# Nanobody variants against 2-dehydro-3-deoxy-phosphogluconate aldolase

Target, from Chloroflexota: MENQIWTQIQQQAVIPVIVIHKVEQALPLCDGLQEGGINLLEITLRTEAAIPAIKEILSYRPKMLVGAGTVLNIRQAKQALDLGCQFLVSPGLDEELVDWAALSSFPILPGAMTPSEIMHGIHMGLELFKFFPAEAMGGINTIKALSDPFPQVQFIPTGGVNSGNLTAYLRQKFIFAVGGSWMTRPDWIETGDFTRITQEVRSTMEKIKWIKESAQ

Starting nanobody, numbered sequentially along the chain: EVQLQASGGGLVQAGGSLRLSCAASGRTSRLRIMAWFRQAPGKEREFVTAITLAGGYTSYTDSVKGRFTISRDNAKNTVYLEMNSLKPEDTAVYYCATSERLPVYGPIKPEKMDYWGQGTQVTVSS

Predicted structure:
């Protein structure tokens, strides 16, 4: 059977991308997301609090599916595996990292934005790529153009995705899900405004439900 | 084209050891993974172990972990399977296979392999 994480990502259709600076914010943030209807997230490894926050969530909110973001090398990937993360996200395509993840049965989402990178990934056996930074690099129009020669490929655009453009992305067959932080803004996390996070998650999840029902 | 030649099989008593080899020839530069599968009489071909050719990362089916070791000699385009503590349940035809693609989204399956060797018989007597 295929790894269930891909089904979970596709069903949720959005991956909240989180930069967390204080470990004590991890559980309230997780609770706010779950109350709004999200059970899968990505925590970037760019801060000192990232690893302790992941540990806290996996220990005390075990139903939350946690991916490690900004994974740049195998050392970080092994650390994420040992913590119990369910998937990896890398900003680019690194062949050794993909080799290791594949044989470790550890789901990986590498970034690719050019035909050469996409072709390289296809030759390695990849069919799903992060497209980052999405809006800065032309957004849905660029991804549509890239999808034409590669009909087997799907994308998870991240960077500049928000409630205003969500529908334009998710209605397209070559979009697997989206990533973003409009429901997990750093200033909301810093000020403890988890009610606002929950409200934005609910709004987002209702919009996704509408998009999926309309596509039927 | 890629040709795979498997060798090293034979008859061995339970608890014994064997070493299998799989040599690749032809257009090998795009190969990314080498794997061993086995097929017992009346059963489907099943995954045993695999190794990535660039990084040397490995995977094993649970029933062989700690008993079997896969390794690669890149200079010879050859992979080896060291089989120790052999059991009668290990009796099968062993096939090596290779692919230009990594198993990123699910388990390693026979239908995902691009090239196959002929197979070598391993018989473990009780």
């Amino acid at each position: 059977m295929e790894n269930q994480i891909w089904t979970q990502i596709q069903q949720q259709a959005v991956i909240p991308v989180i930069v967390i600076h204080k470990v004590e914010q991890a559980l309230p943030l997780c609770d706010g997301l779950q109350e709004g209807g999200i059970n899968l997230l990505e925590i970037t490894l760019r801060t000192e609090a990232a690893i302790p926050a992941i540990k806290e969530i996996l220990s005390y909110r075990p139903k939350m599916l946690v991916g490690a973001g900004t994974v740049l090398n195998i050392r970080q990937a092994k650390q994420a595996l040992d913590l119990g993360c369910q998937f990896l996200v890398s900003p680019g395509l690194d062949e050794e990292l993909v080799d290791w993840a594949a044989l470790s049965s550890f789901p990986i989402l590498p970034g690719a934005m050019t035909p050469s990178e996409i072709m390289h990934g296809i030759h390695m056996g990849l069919e799903l790529f992060k497209f980052f930074p999405a809006e800065a690099m032309g957004g849905i129009n660029t991804i549509k153009a890239l999808s034409d020669p590669f009909p087997q490929v799907q994308f998870i655009p991240t960077g500049g995705v928000n409630s205003g453009n969500l529908t334009a992305y998710l209605r397209q067959k070559f979009i697997f899900a989206v990533g973003g932080s409009w429901m997990t803004r750093p200033d909301w996390i810093e000020t403890g405004d988890f009610t606002r996070i929950t409200q934005e998650v609910r709004s987002t999840m209702e919009k996704i439900k509408w998009i999926k029902e309309s596509a039927q | 084209e890629v040709q795979l030649q498997a060798s090293g099989g034979g008859l061995v008593q339970a608890g014994g050891s064997l070493r299998l080899s799989c040599a690749a020839s032809g257009r090998t530069s795009r190969l990314r993974i080498m794997a061993w599968f086995r097929q017992a009489p009346g059963k489907e071909r099943e995954f045993v172990t695999a190794i990535t050719l660039a990084g040397g990362y490995t995977s094993y089916t649970d029933s062989v972990k700690g008993r079997f070791t896969i390794s690669r000699d890149n200079a010879k385009n050859t992979v080896y399977l060291e089989m120790n503590s052999l059991k009668p349940e290990d009796t099968a035809v062993y096939y090596c296979a290779t692919s230009e693609r990594l198993p990123v989204y699910g388990p390693i399956k026979p239908e995902k392999m691009d090239y196959w060797g002929q197979g070598t018989q391993v018989t473990v007597s009780s």

All structures and mutation effects described here are computed predictions, not measurements.

## M34T/R101K

Checked in silico, M34T/R101K looks like an improvement on the starting design. In the binder's CDR3, Lys101 keeps arginine's packing against target Met124 and Gly125 and adds a hydrogen bond to the backbone of target Ile122. Position 34 in CDR1 makes no steady target contact as either residue. The new bond may help, but neither mutation is tested alone. Both are carried forward.

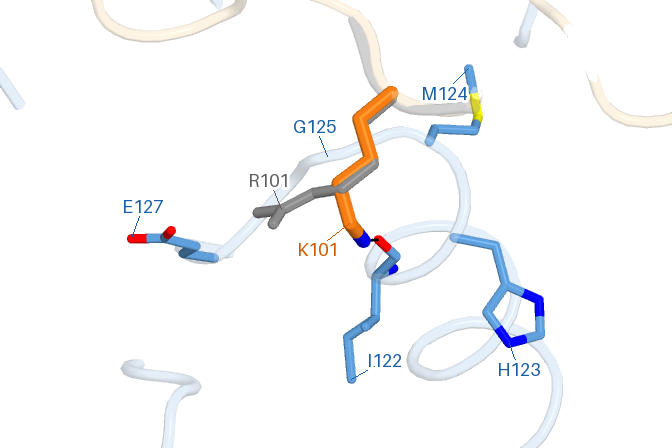
R101K near target Ile122, Met124 and Gly125, with the old side chain gray, the new one orange and target residues blue. Each close-up shows one of several predicted models, with close polar atoms joined by dashes; only those that persist from model to model count as bonds in the text.

## T58D/Y105F

Following T58D/Y105F, binding is predicted to be far weaker than for the best design so far, and no reliable pose emerges. Binder Thr58 in CDR2 only grazes target Leu103. Binder Tyr105 in CDR3 packs against target Met1, Trp6, Leu126, Glu127 and Leu128, pairs backbone to backbone with Glu2 and Asn3, and hydrogen-bonds to the backbone of Glu127 and Leu128. Losing its hydroxyl plausibly hurts, although Asp58 may contribute.

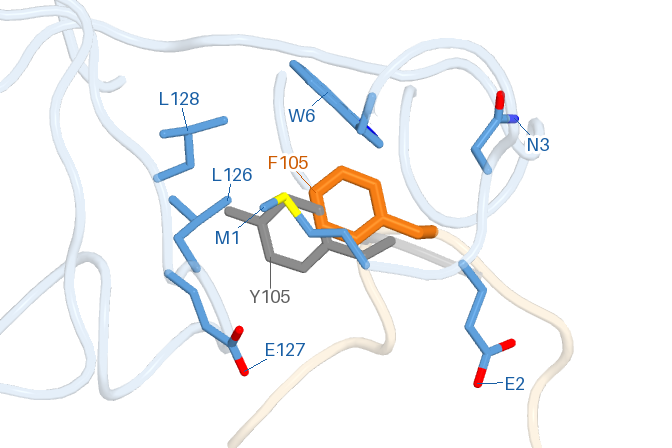
Y105F near target Trp6, Glu127 and Leu128.

## Y57I

With Y57I, the binder is expected to hold the target less tightly. Tyr57 in CDR2 lies against target Ile74, Glu96, Asp99 and Trp100 and hydrogen-bonds to Glu96. Isoleucine packs only against Trp100 and Leu103, suggesting that this partly acidic surface suits a broad ring with a polar tip.

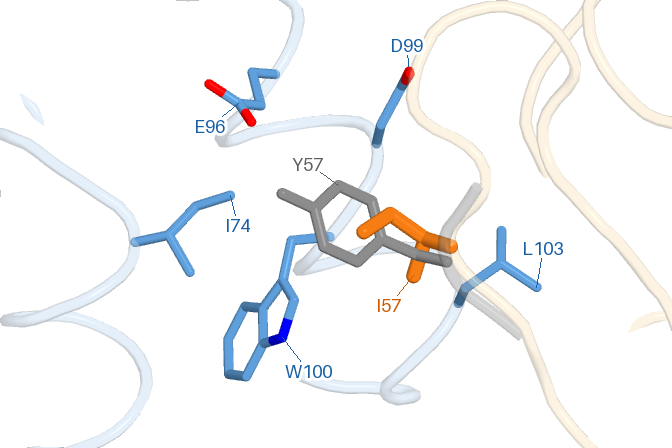
Y57I near target Glu96, Asp99, Trp100 and Leu103.

## A54V

The model suggests that A54V hinders recognition of the target. Alanine and valine at this CDR2 position each just brush target Asp99, so the contacts do not explain the loss.

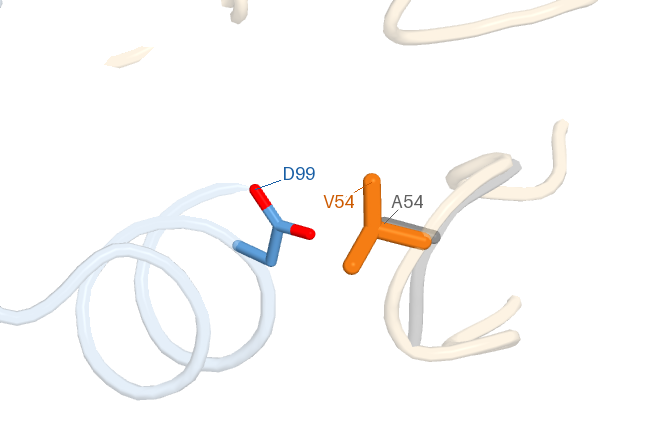
A54V near target Asp99.

## T58I/Y105G

In silico, T58I/Y105G looks like a large step down, with no dependable pose. Glycine removes the ring that binder Tyr105 sets against target Trp6 and Leu126 and makes the loop more flexible. This likely outweighs the change at the peripheral position 58, though the effects are not separated.

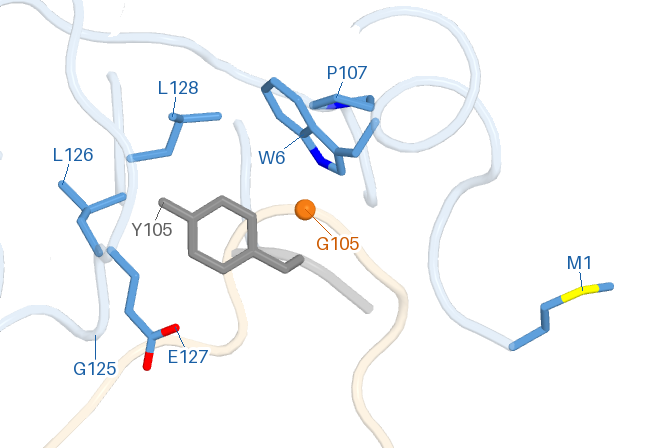
Y105G near target Trp6, Leu126 and Leu128.

## Y105D

Following Y105D, predicted binding falls sharply and the binder has no settled placement. Aspartate is probably too short to replace the ring's packing, and it would bring a negative charge near target Glu127.

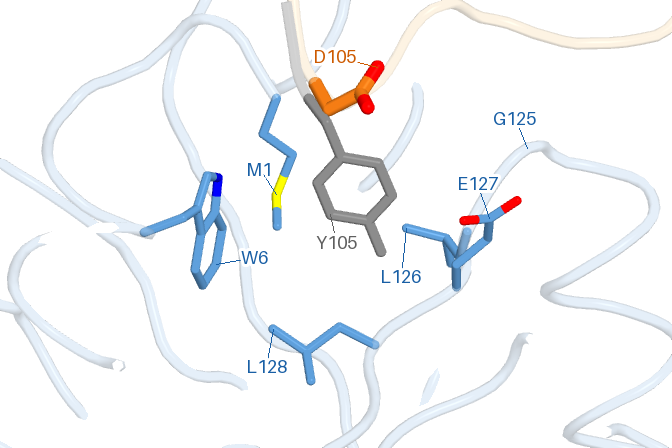
Y105D near target Trp6, Glu127 and Leu128.

## Y105L/P107T

With Y105L/P107T, the binder is expected to bind far less avidly, and its pose is unresolved. The variant gives up the tyrosine's ring and hydroxyl along with a rigid CDR3 proline that rests against target Glu2. Either loss could matter.

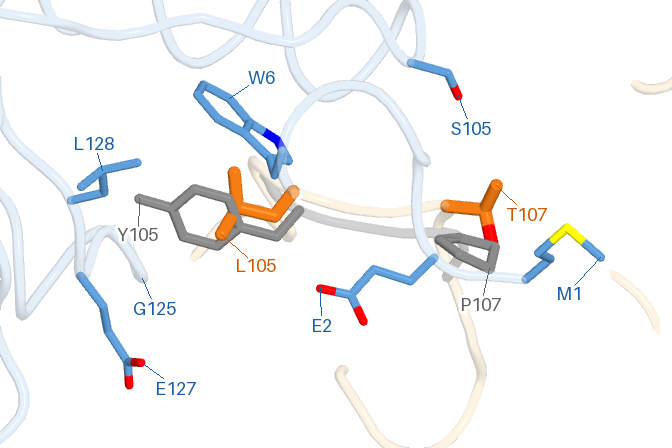
Y105L/P107T near target Met1, Glu2 and Trp6.

## Y105L

The model suggests that Y105L alone severely hinders recognition, again leaving no reliable pose. The preceding loss therefore does not require P107T. Leucine is hydrophobic but neither flat nor able to hydrogen-bond through its side chain, so nonpolar bulk appears insufficient here.

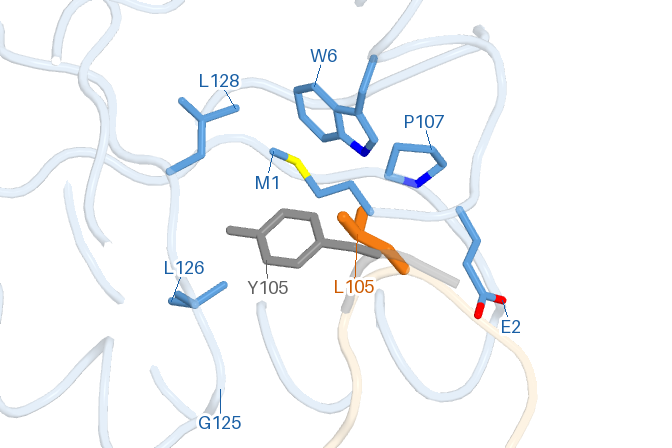
Y105L near target Met1, Trp6, Leu126 and Leu128.

## G106S

Checked in silico, G106S looks about even with the best design so far. In CDR3, serine packs against target Glu2, which glycine only grazes. Neighboring binder Tyr105, however, loses its backbone bond to target Asn3 and its packing against Leu128. These changes may offset each other, and Gly106 is kept.

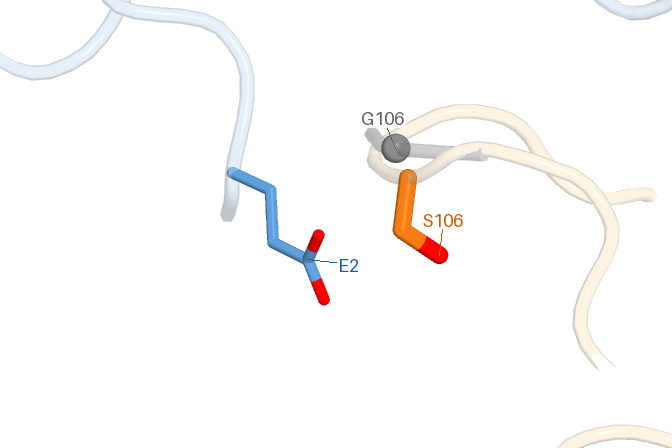
G106S near target Glu2.

## Y57H/Y105R

Following Y57H/Y105R, binding is predicted to be much weaker, with no trustworthy pose. Histidine may not span target Glu96 and Trp100 as tyrosine does, and flexible, charged arginine is probably a poor substitute for a ring beside target Trp6. Their separate effects are unknown.

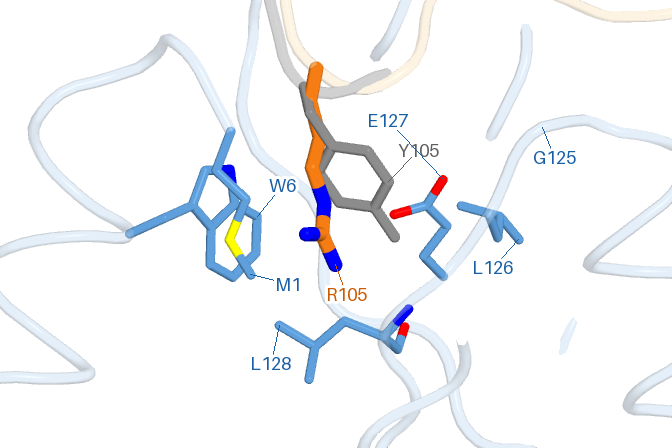
Y105R near target Trp6, Leu126 and Glu127.

## G55F

With G55F, the binder is predicted to hold the target more tightly. Glycine in CDR2 makes only marginal contact with target Asp99, whereas phenylalanine packs against Glu95, Glu96 and Asp99, probably along their aliphatic portions. Binder Thr52 also gains a hydrogen bond to Asp99. These gains apparently outweigh the loss of binder Arg32's salt bridge to target Glu95 and binder Tyr57's contact with target Ile74. G55F is carried forward.

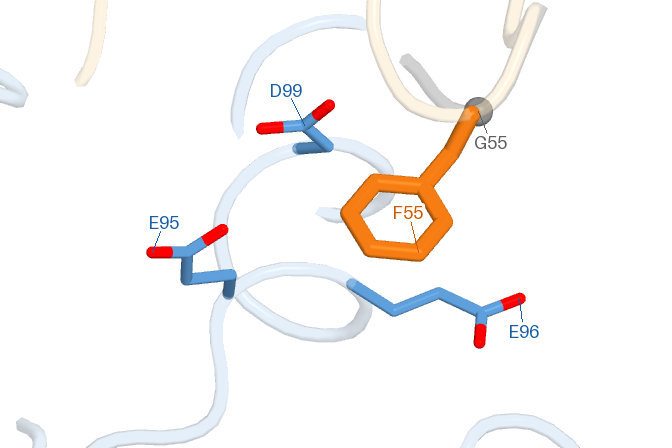
G55F near target Glu95, Glu96 and Asp99.

## T58N/S59M

The model suggests that T58N/S59M leaves recognition about the same. In CDR2, position 58 still only skims target Leu103 and position 59 still packs against it. The longer methionine finds no new partner, and the pair is not retained.

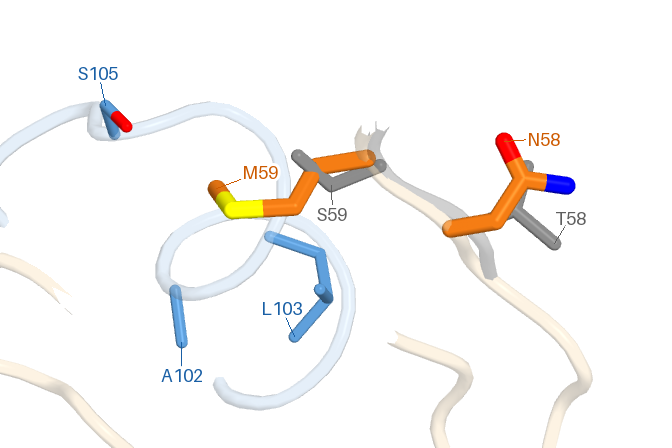
T58N/S59M near target Ala102 and Leu103.

## T52I

In silico, T52I looks like a step down. Isoleucine keeps this CDR2 position packed against target Asp99 and Leu103 but cannot hydrogen-bond to Asp99. Binder Ile33, Tyr57 and Pro103 also lose packing, while binder Arg32 gains a salt bridge to Asp99 and binder Leu102 reaches target Ala102. A small hydroxyl-bearing residue seems the better fit.

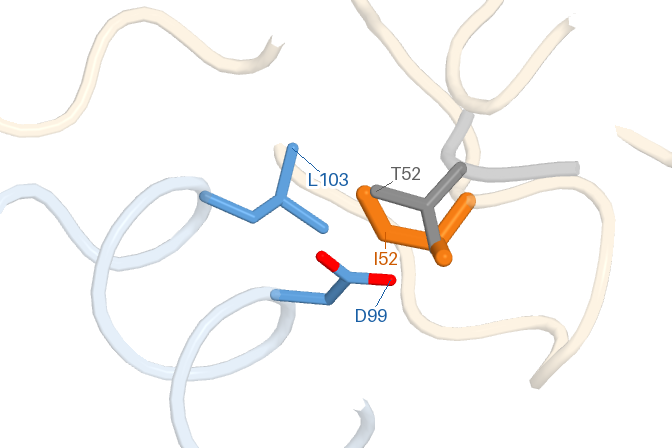
T52I near target Asp99 and Leu103.

## S59G/Y105F

Following S59G/Y105F, binding is predicted to weaken. Binder Phe105 preserves the tyrosine's packing and backbone pairing but lacks its hydrogen bonds to the backbone of target Glu127 and Leu128. This points to a role for the hydroxyl, although binder Gly59 also gives up most of serine's contact with target Leu103.

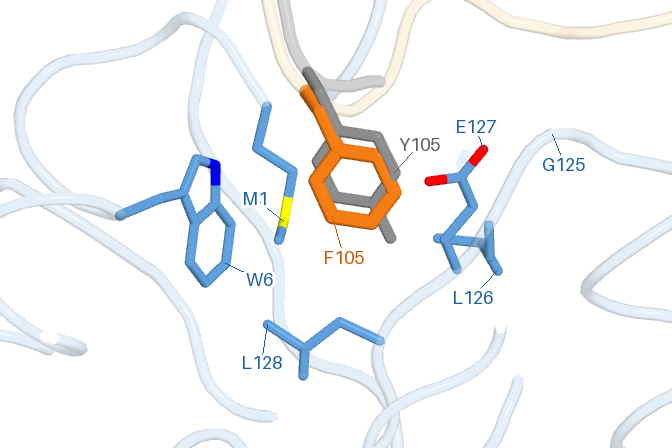
Y105F near target Trp6, Glu127 and Leu128.

## F55S/Y105F

With F55S/Y105F, the binder is expected to bind far less avidly. Binder Ser55 hydrogen-bonds to target Asp99 but leaves Glu95 and Glu96, and binder Thr52 loses its own bond to Asp99. Binder Phe105 retains only packing against target Trp6, Glu127 and Leu128. Weakening both loops together probably explains the large loss, despite the return of binder Arg32's salt bridge to target Glu95.

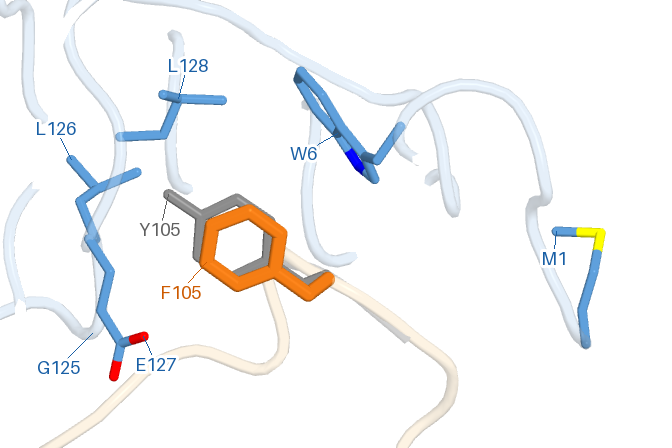
Y105F near target Met1, Trp6 and Leu128.

## P103T

The model suggests that P103T has little effect on recognition. Threonine in CDR3 loosens proline's contact with target Ala102, but binder Leu102 moves against that residue, perhaps compensating. Binder Lys101 loses its bond to target Ile122, suggesting that this bond is not essential. Pro103 is kept.

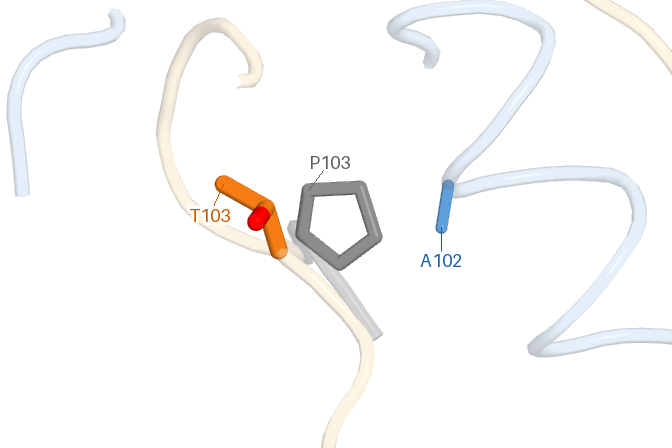
P103T near target Ala102.

## Y57Q/Y105H

Checked in silico, Y57Q/Y105H looks far worse than the best design so far. Binder Gln57 packs against target Asp99, Trp100 and Leu103 but loses Glu96. Binder His105 keeps hydrogen bonds to target Glu2 and Glu127 but no longer engages Asn3, Trp6 or Leu128, and binder Val104 gains contact with target Gly125. Both replacements seem to cover too little surface, though neither is tested alone.

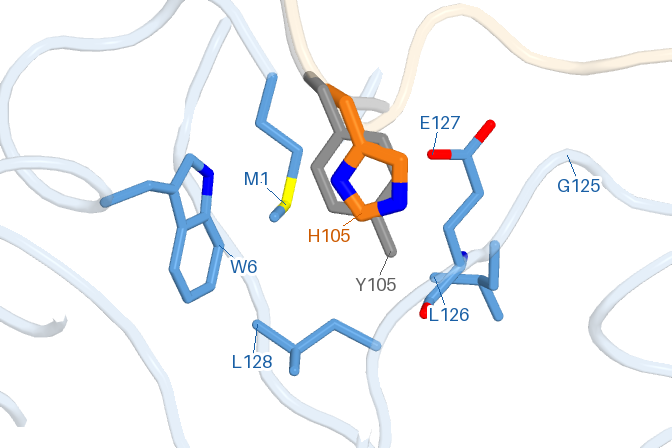
Y105H near target Trp6, Glu127 and Leu128.

## Final design

The best design overall carries M34T/G55F/R101K. It is predicted to bind better than the starting nanobody, and its modelled interface is confident.

Final sequence: EVQLQASGGGLVQAGGSLRLSCAASGRTSRLRITAWFRQAPGKEREFVTAITLAFGYTSYTDSVKGRFTISRDNAKNTVYLEMNSLKPEDTAVYYCATSEKLPVYGPIKPEKMDYWGQGTQVTVSS

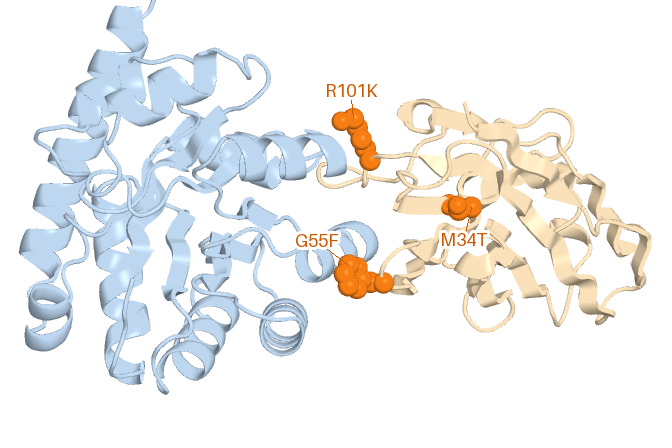
The final complex, with the target pale blue, the binder pale orange and side chains that differ from the start as orange spheres.

## What the predictions favor

In CDR3, the predictions favor tyrosine at binder position 105, with its ring against target Trp6 and Leu126 and its hydroxyl available to the backbone of Glu127 and Leu128. Every variant replacing it fares worse, although only aspartate and leucine are tested alone. Binder Lys101, Leu102 and Val104 extend the interface across target Met124 to Leu126, with Leu102 pairing backbone to backbone with Met124. Lysine's advantage at 101 remains entangled with M34T.

In CDR2, the acidic helical face formed by target Glu95, Glu96 and Asp99 favors aromatic packing supported by hydroxyl groups. Binder Phe55 supplies a broad ring, Tyr57 bonds to Glu96 while packing against Trp100, and the small, polar Thr52 bonds to Asp99.

The predictions argue against replacing either tyrosine, placing isoleucine at binder position 52 or valine at 54, and shrinking Phe55. The tested changes at 103 and 106, and the T58N/S59M pair, are tolerated but bring no predicted gain.